Student: How does a binder grip a site where greasy and aromatic side chains lie among charged and polar ones?

Tutor: It has to cover the nonpolar patches without stranding polar groups that would otherwise bond to water. That is the problem posed by this glycosyltransferase family 92 protein from Dreissena polymorpha. Every structure and outcome here is computed, so effects on binding are informed guesses rather than measurements.

Student: The target sequence is: MPLHNNYNDSYALVQWIELNRLLGAEKFIVYNYSSASNIGIILDMYKQRNIIEVVQWPIPVNDVHYFGQVAALQDCLYRNKHHSEFVVNEDVDEFIIPQKENISTWAQLIDRLNGGAFIFRNSFYLMTSENKTFYNRSFAEMFHLSTLLMSRRERKLWLHKQRSKYIVRTSKATSLMIHEVPTLPSDARETFMSEDDAIVQHFRNSDEHVSTEQAVADVTIRDKYGQQLIANVQRAWENIKR

Our first baseline is a 76-residue minibinder: MSAKEEEKRAVAKGEEYLEKAARGEKLTAEEFVYIIIKLYAEAETKEDLKKAYEKYKKKLSKEIADFLMNIVETYR

Structure prediction before any mutation:
């Protein structure tokens, strides 16, 4: 996951790590293009807990930024090919969220599937939060937990490969691209997951391209993970202050 | 069609694209990906990566070679 443009959103970073841990992430690779000093404190706390690895990844000029993005994906794949069964590709504001009530983790979602990569479609959330009570809403507001505060998203998902993200079997993929996995063996192909299985829930800091006329309520994160996310975020911030 | 066969094809493309760059032609990001795959496929240690980088550097523009140097310096 890259950190760009003197990234400084410490609340978003802690939320991203702690929610993905509930989904089944065991280790995070952070490609640090640039970030503020307050982010360095958070990265240091997680690094001491052996939860993250930070890779310094300077991009010297803007016109090679895309080269930097695809290079980081290959580095992540090949650095982990022999140590991890899967790599999950997400940005810091994206979460691959199982939609079925009885499925909580990525392992439960994909355990019996034989695909080489699992591709998920994107839906943007609206920044406007509803005025409804839920468990410990005041904590969520204090720590900017957008995944609990935002409740409405685009009803129609973006098409596959437009804004898709994925989980990939490291033993099967030869190359990674941002929204697809183009080189897979014949016995382990791309599996295009349905919206009923899981959605990339996307919590961007802008509503610029989100249509409110076709928004639907979706509080899946709140219902499945809200209590434990609040507990884990609280513990993480207590560790950071120590 | 196996993962190993795909990797061999990708390494061959990586060599082709290194020669494209050596002729002074601009690379696409996708062509650069194959050069990275070749680098990783030919190296088992950081020292192997450094040796490969020194050879590739001579064929690449400074900006592209600096990305490969990043890979080498951050590799364990």
């Amino acid at each position: 996951m890259p950190l760009h443009n003197n990234y400084n959103d410490s609340y978003a970073l802690v939320q991203w790590i702690e929610l993905n841990r509930l989904l089944g992430a065991e280790k995070f690779i952070v490609y640090n293009y640039s970030s503020a000093s307050n982010i360095g404190i958070i990265l240091d706390m997680y690094k001491q807990r052996n939860i993250i690895e930070v890779v310094q990844w300077p991009i010297p000029v803007n016109d090679v930024h895309y080269f930097g993005q695809v290079a980081a994906l290959q580095d992540c794949l090949y650095r982990n090919k022999h140590h991890s069964e899967f790599v999950v590709n997400e940005d810091v504001d994206e979460f691959i969220i199982p939609q079925k009530e009885n499925i909580s983790t990525w392992a439960q979602l994909i355990d019996r599937l034989n695909g080489g990569a699992f591709i998920f479609r994107n839906s943007f959330y609206l920044m406007t939060s509803e005025n409804k009570t839920f468990y410990n809403r005041s904590f969520a507001e204090m720590f900017h937990l957008s995944t609990l505060l935002m409740s409405r998203r685009e009803r129609k998902l973006w098409l596959h490969k437009q804004r898709s993200k994925y989980i990939v079997r490291t033993s099967k993929a030869t190359s990674l691209m941002i929204h697809e996995v183009p080189t897979l063996p014949s016995d382990a192909r791309e599996t295009f997951m349905s919206e009923d299985d899981a959605i990339v829930q996307h919590f961007r800091n802008s509503d610029e391209h989100v249509s409110t006329e076709q928004a639907v309520a979706d509080v899946t994160i709140r219902d499945k993970y809200g209590q434990q996310l609040i507990a884990n975020v609280q513990r993480a911030w207590e560790n950071i202050k120590r | 069609m196996s993962a190993k066969e795909e990797e061999k094809r990708a390494v061959a493309k990586g060599e082709e694209y290194l020669e494209k760059a050596a002729r002074g032609e601009k690379l696409t990001a996708e062509e650069f990906v194959y050069i990275i795959i070749k680098l990783y496929a030919e190296a088992e240690t950081k020292e192997d990566l450094k040796k490969a980088y020194e050879k590739y550097k001579k064929k690449l523009s400074k900006e592209i070679a600096d990305f490969l140097m990043n890979i080498v310096e951050t590799y364990r």

Is the binder's Phe32Arg variant worse at binding than that baseline?

Tutor: Yes, it is predicted to be far worse. Phe32, in helix 2, rests against the target's Phe67. Arginine keeps that contact and forms a salt bridge with the target's Asp63, but the binder's Glu63 now lies near that same acid. Repulsion and the loss of an aromatic ring may outweigh the new bridge.

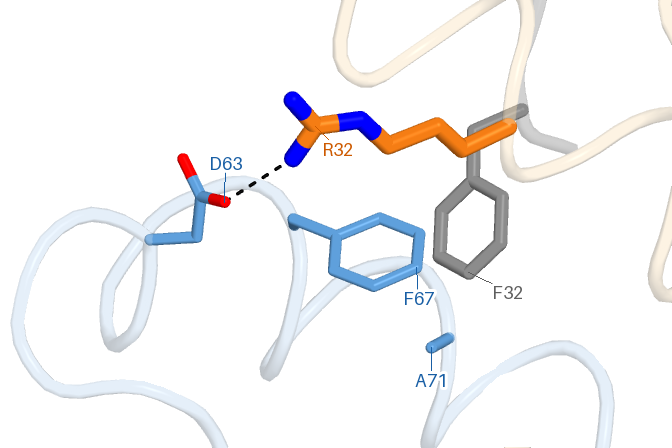
Phe32Arg near the target's Asp63, Phe67 and Ala71, with the old side chain gray, the new one orange and target residues blue. Here and below, any dashes link polar atoms that lie close in one sampled model; the discussion ignores those that don't recur across predictions.

Student: Comment on whether Met1Gln favours or disfavours binding.

Tutor: The prediction is that it disfavours binding. Both residues, at the binder's N-terminus, make the same backbone-to-backbone hydrogen bond with the target's Ser186, so the contacts don't explain the drop.

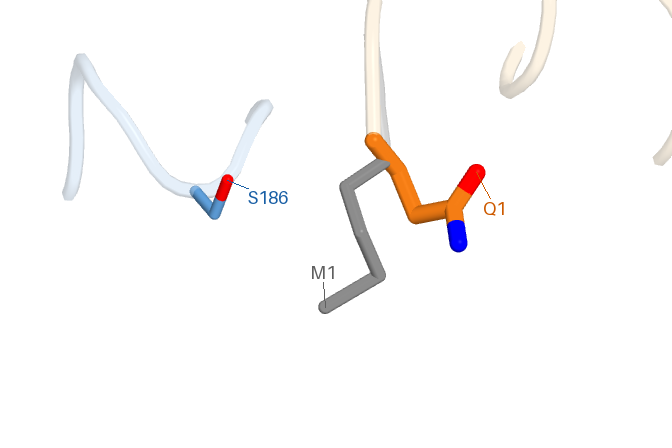
Met1Gln beside the target's Ser186.

Student: Could Ile36Thr weaken the interaction?

Tutor: Yes, it is expected to. Ile36, in helix 2, sits against the target's Ala71 and Gln74, whereas threonine reaches only Gln74. The binder's Asn70 also leaves the target's Pro58. A smaller, more polar side chain probably fills this space less well.

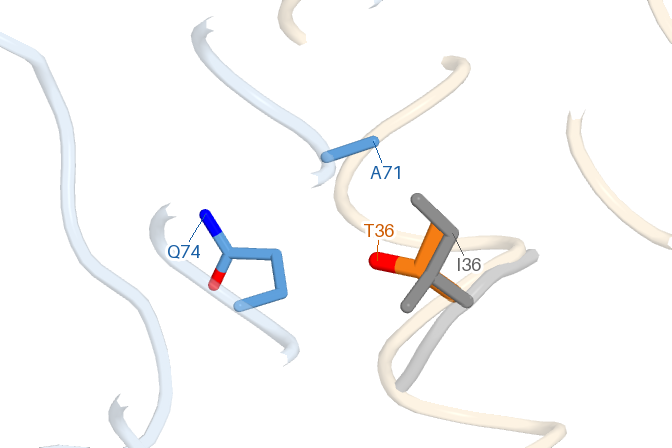
Ile36Thr with the target's Ala71 and Gln74.

Student: Is Ile37Leu an upgrade?

Tutor: No, it is a predicted sideways move, so we keep the baseline. This helix 2 position trades the target's Tyr78, Thr174 and Ser175 for Gln74. The binder shifts, gaining some contacts and losing others, and the changes may roughly cancel.

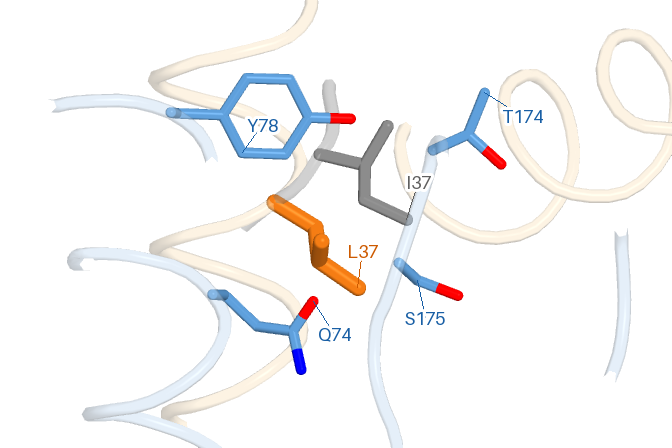
Ile37Leu among the target's Gln74, Tyr78, Thr174 and Ser175.

Student: Does Met1Tyr bind worse than the baseline?

Tutor: Yes, far worse in the model. The backbone bond to the target's Ser186 again survives. Elsewhere, the binder's Tyr40 stops packing against the target's Asp75, while the binder's Phe32 and Phe67 gain contacts. None of that clearly accounts for so large a fall.

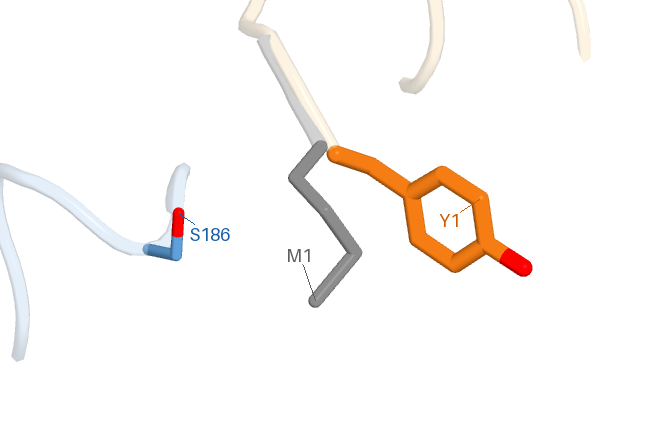
Met1Tyr next to the target's Ser186.

Student: Does Ala29Lys+Arg76Asn favour or disfavour binding?

Tutor: It is computed to disfavour it. Ala29, in helix 2, nestles against the target's Tyr66 and Phe67; lysine keeps Tyr66 but exchanges Phe67 for Val70. At the binder's tail, either residue 76 only grazes the target's Glu53 and Arg79. A long, charged side chain may suit the aromatic patch poorly, but this round cannot separate the mutations.

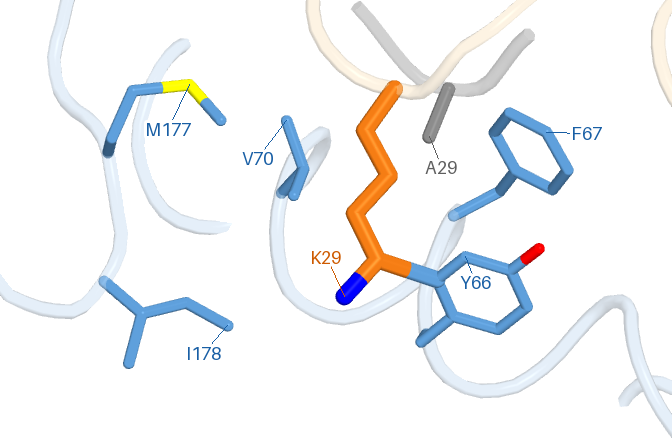
Ala29Lys with the target's Tyr66, Phe67, Val70, Met177 and Ile178.

Student: Could Thr74Ser weaken the interaction?

Tutor: Unlikely; it is predicted to strengthen it, and becomes the baseline. Serine, in helix 4, preserves threonine's backbone and side-chain hydrogen bonds to the target's Arg79 but gives up contact with Val55. Dropping the methyl group may let the binder settle differently, since the pose shifts.

The binder's Glu6, Glu7 and Ala29 now meet the target's Thr183, Thr174 and Val61, respectively, and Met1 loses its backbone bond. The binder's Phe32 leaves the target's Phe67 and now lies on the loop residues Ile59, Pro60 and Val61.

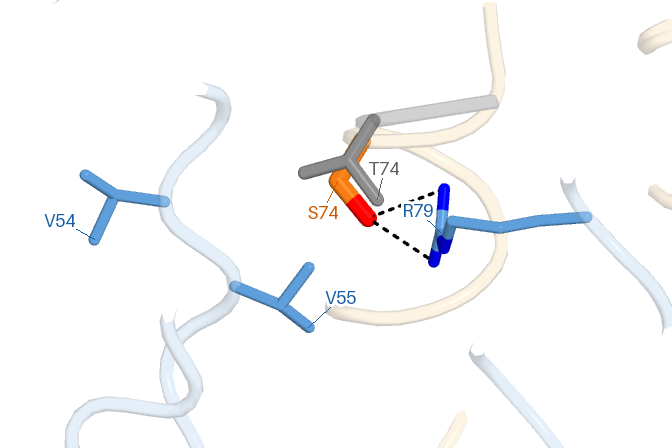
Thr74Ser near the target's Val54, Val55 and Arg79, with the old binder laid onto the new pose.

Student: Is Phe32Ile an upgrade over this baseline?

Tutor: No, it is a large predicted downgrade. Where phenylalanine covers the target's Ile59, Pro60 and Val61, isoleucine merely brushes Val61. The binder's Glu7, Ala29 and Ile36 lose contacts too. Isoleucine is greasy, but apparently too short to replace a broad ring.

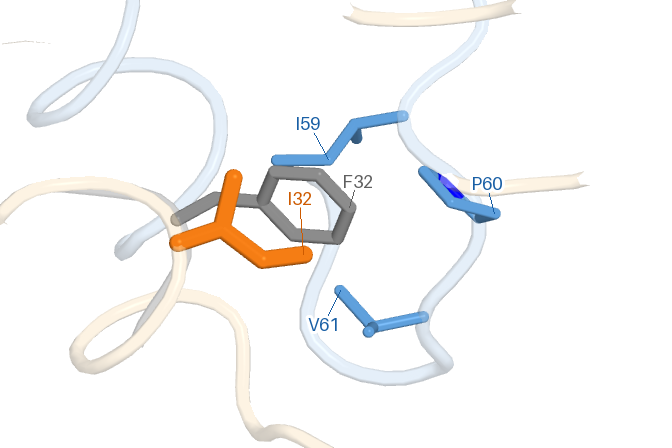
Phe32Ile against the target's Ile59, Pro60 and Val61.

Student: Is the Arg76Glu variant a poorer binder?

Tutor: Yes, according to the prediction. The binder's Arg76 only skims the target's Arg79 and His83, and glutamate finds no lasting partner. The binder's Glu7 and Glu30 lose contacts, while Ile71 gains the target's Asp75. Charge reversal might matter, but such faint local contacts offer no clear explanation.

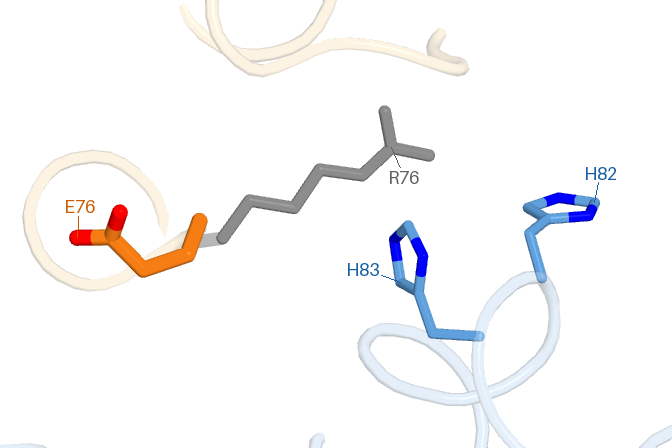
Arg76Glu near the target's His82 and His83.

Student: Comment on how Glu30Asp+Glu63Asp affects binding.

Tutor: In the model it neither helps nor hurts, and we leave it behind. In helix 2, residue 30 moves from the target's Phe67 to Tyr66, where it makes a hydrogen bond. In helix 4, residue 63 stays on the target's Pro60. Both keep their charge, and gains elsewhere seem to offset contacts lost by the binder's Glu6, Glu7 and Ala29.

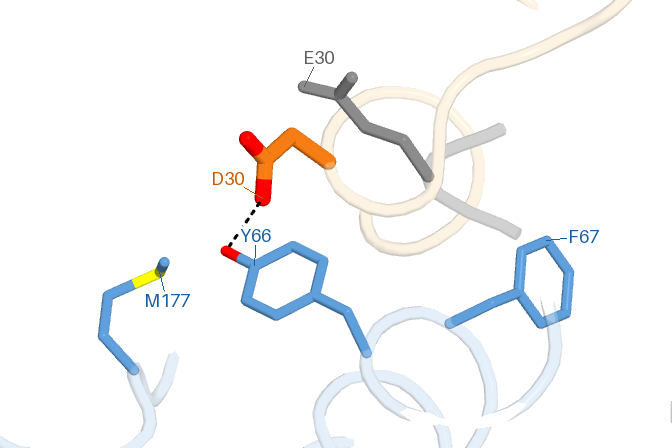
Glu30Asp with the target's Tyr66, Phe67 and Met177.

Student: Could Phe32Leu weaken the interaction?

Tutor: Yes, the model suggests it does. Leucine holds the target's Ile59 but misses Pro60 and Val61. One helical turn away, the binder's Ile36 loses the target's Trp57, Gln74 and Asp75. The ring may both cover the loop and help seat its neighbour.

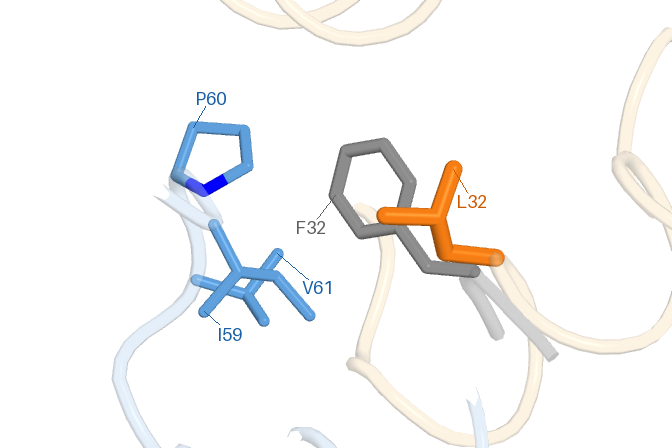
Phe32Leu beside the target's Ile59, Pro60 and Val61.

Student: Is Glu44Lys an upgrade?

Tutor: No, predicted binding is about level, so the baseline stays. Either side chain in this binder loop leans on the target's His82, and the binder's Arg76 picks up the target's Glu53. Tolerance of opposite charges suggests that charge matters little at position 44.

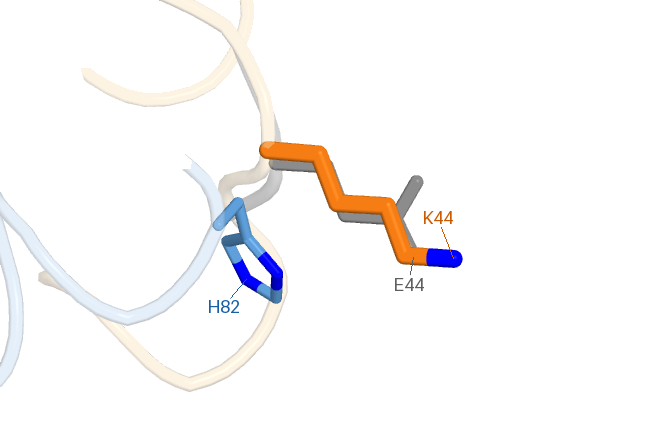
Glu44Lys next to the target's His82.

Student: Is Ile64Arg+Asn70Met worse at binding?

Tutor: Yes, it is modelled as worse. Both positions are in helix 4. Ile64 hardly reaches the target's Pro60, while arginine lies against its Phe67. Asn70 hydrogen-bonds to the backbone of the target's Gln56; methionine gives that up to rest on Trp57 and Pro58. Losing the bond could be costly, but with paired mutations and a shifted pose, the cause is uncertain.

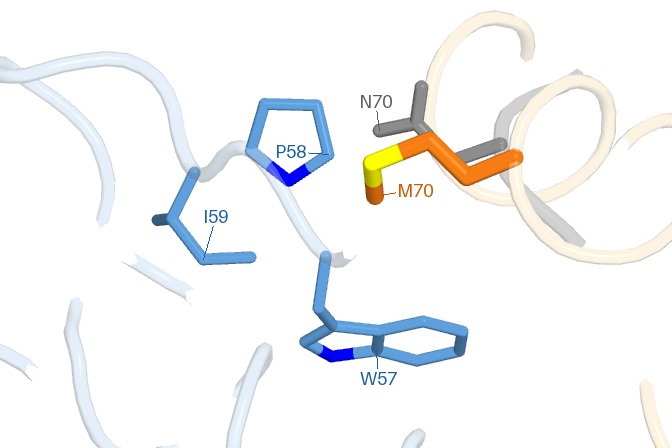
Asn70Met near the target's Trp57, Pro58 and Ile59, with the old binder laid onto the new pose.

Student: Does Ala10Leu favour or disfavour binding?

Tutor: It is predicted to favour binding, and we carry it forward. Ala10, in helix 1, has no consistent contact with the target. Leucine just reaches the target's Thr174 and Ser175, and the binder's Ile37 gains the target's Gln74. Extra nonpolar bulk may fill a gap at the edge, though the direct contact is light.

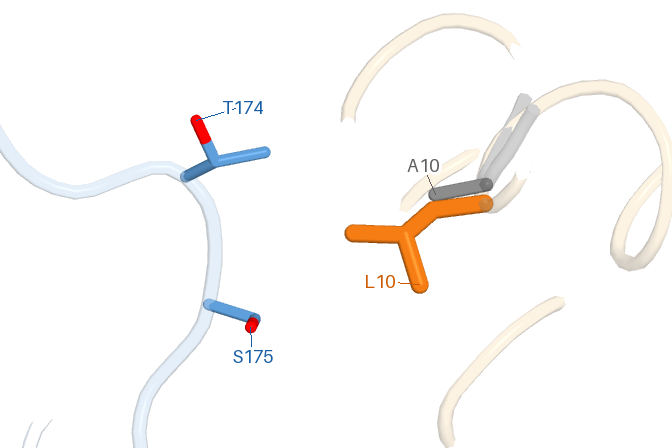
Ala10Leu with the target's Thr174 and Ser175.

Student: With Leu10 in place, could Phe32Ile weaken the interaction?

Tutor: Yes, it is again expected to. Isoleucine keeps only Ile59 of the target's loop, and the binder's Ile36 loses the target's Gln74 and Asp75. As before, the smaller side chain seems unable to span the patch.

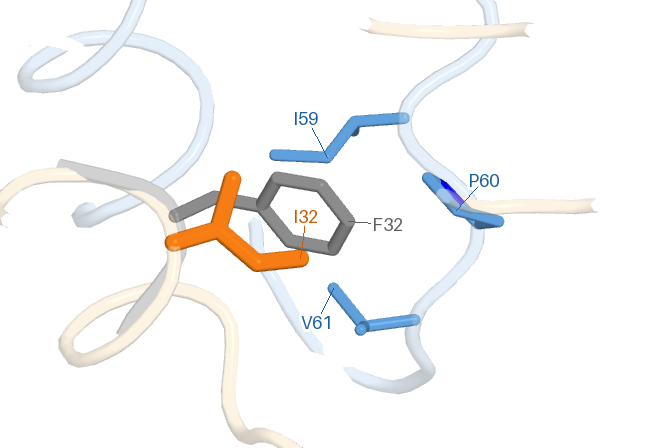
Phe32Ile by the target's Ile59, Pro60 and Val61.

Student: Is Val33Ser+Ile64Val an upgrade?

Tutor: Yes, a predicted upgrade, and it becomes the baseline. Val33, in helix 2, contacts the target's Val70, Ala71 and Gln74; serine retains only Ala71. Residue 64 remains barely within reach of the target's Pro60.

The binder's Glu6, Glu7 and Ala29 lose contacts, but its loop residue Lys26 now meets the target's Val61 and Asn62, making a backbone hydrogen bond to Asn62. Smaller side chains may let the two loops approach, although neither mutation can be credited alone.

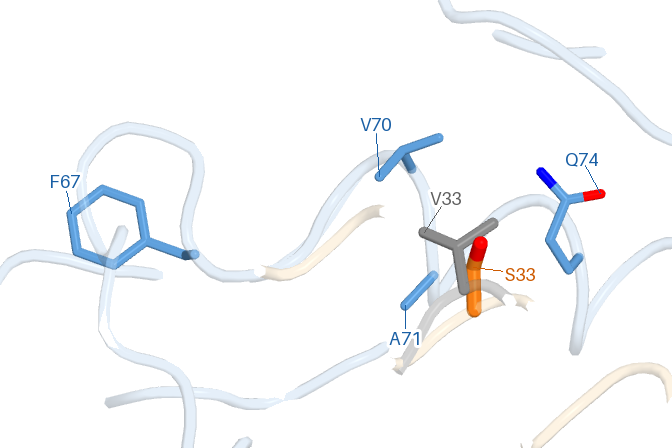
Val33Ser among the target's Phe67, Val70, Ala71 and Gln74.

Student: Is the Tyr40Ile variant worse than this baseline?

Tutor: Yes, its computed binding is weaker. Tyr40, in helix 2, hydrogen-bonds to the target's Asp75 and lies against Asp75, Tyr78 and Arg79. Isoleucine loses the bond and the Arg79 contact, and a new salt bridge from the binder's Arg76 to the target's Glu53 doesn't rescue it. A purely nonpolar side chain may leave this polar spot unsatisfied.

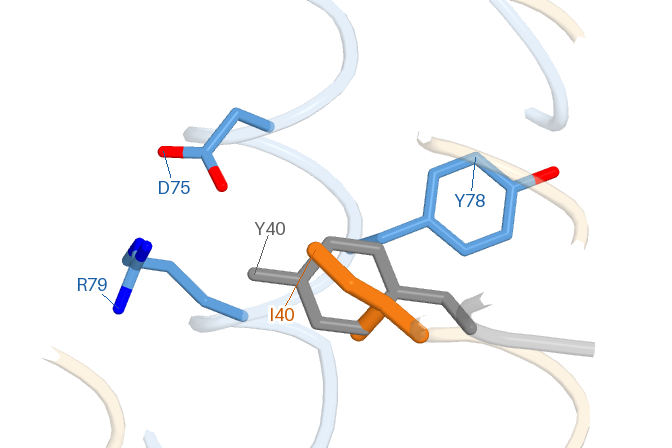
Tyr40Ile with the target's Asp75, Tyr78 and Arg79.

Student: Comment on whether Tyr40Glu favours or disfavours binding.

Tutor: It does neither in the prediction, so tyrosine stays. Glutamate also loses the bond to the target's Asp75 and puts a like charge beside it. However, it still packs against Asp75 and Tyr78, and it hydrogen-bonds to the backbone of the target's Arg79. The Arg76 salt bridge appears here too, so that replacement hydrogen bond may be what distinguishes glutamate from isoleucine.

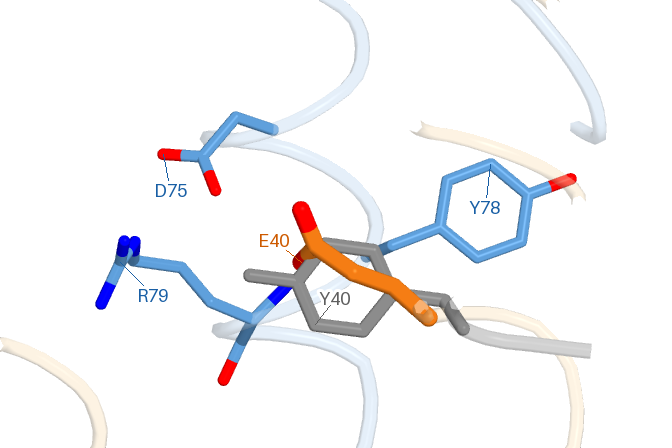
Tyr40Glu with the target's Asp75, Tyr78 and Arg79.

Student: Which design comes out best overall?

Tutor: The one carrying Ala10Leu+Val33Ser+Ile64Val+Thr74Ser. It is predicted to bind far better than the start, and its interface is modelled with confidence.

Its sequence is: MSAKEEEKRLVAKGEEYLEKAARGEKLTAEEFSYIIIKLYAEAETKEDLKKAYEKYKKKLSKEVADFLMNIVESYR

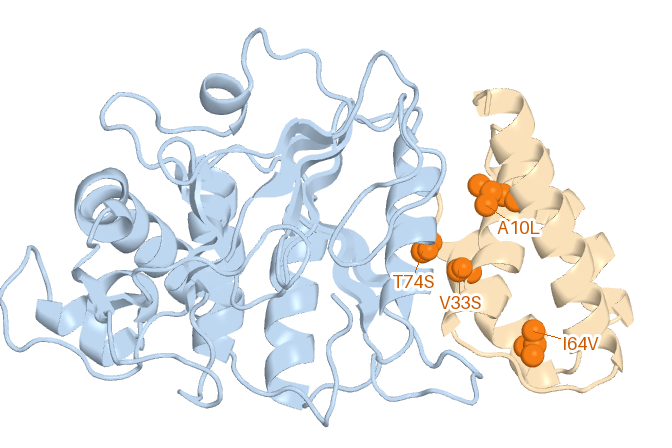
The whole final complex, with the target pale blue, the binder pale orange and the side chains that differ from the start shown as orange spheres.

Student: So what does this target want from a binder?

Tutor: The predictions favour broad nonpolar cover over the target's loop from Trp57 to Val61. The binder's Phe32 supplies it better than any replacement tried, alongside its Phe67 and Ile71, which go untested. The binder's Ile36 bridges that loop and the target helix bearing Ala71 and Asp75, while position 37 accepts isoleucine or leucine. Leucine at position 10 helps at the edge.

Around that core, they favour hydrogen bonds: from the binder's Tyr40 to the target's Asp75, Ser74 to the target's Arg79, Asn70 to the target's Gln56 backbone, and the backbone of binder residues 26 to 29 to the target's Asn62 and Asp63. Smaller side chains do well at binder position 74, and at 33 and 64 as a pair.

They argue against a charged or smaller residue at 32, threonine at 36 and isoleucine at 40. Replacing Met1 with glutamine or tyrosine, or Arg76 with glutamate, is also disfavoured, for reasons the contacts leave unclear.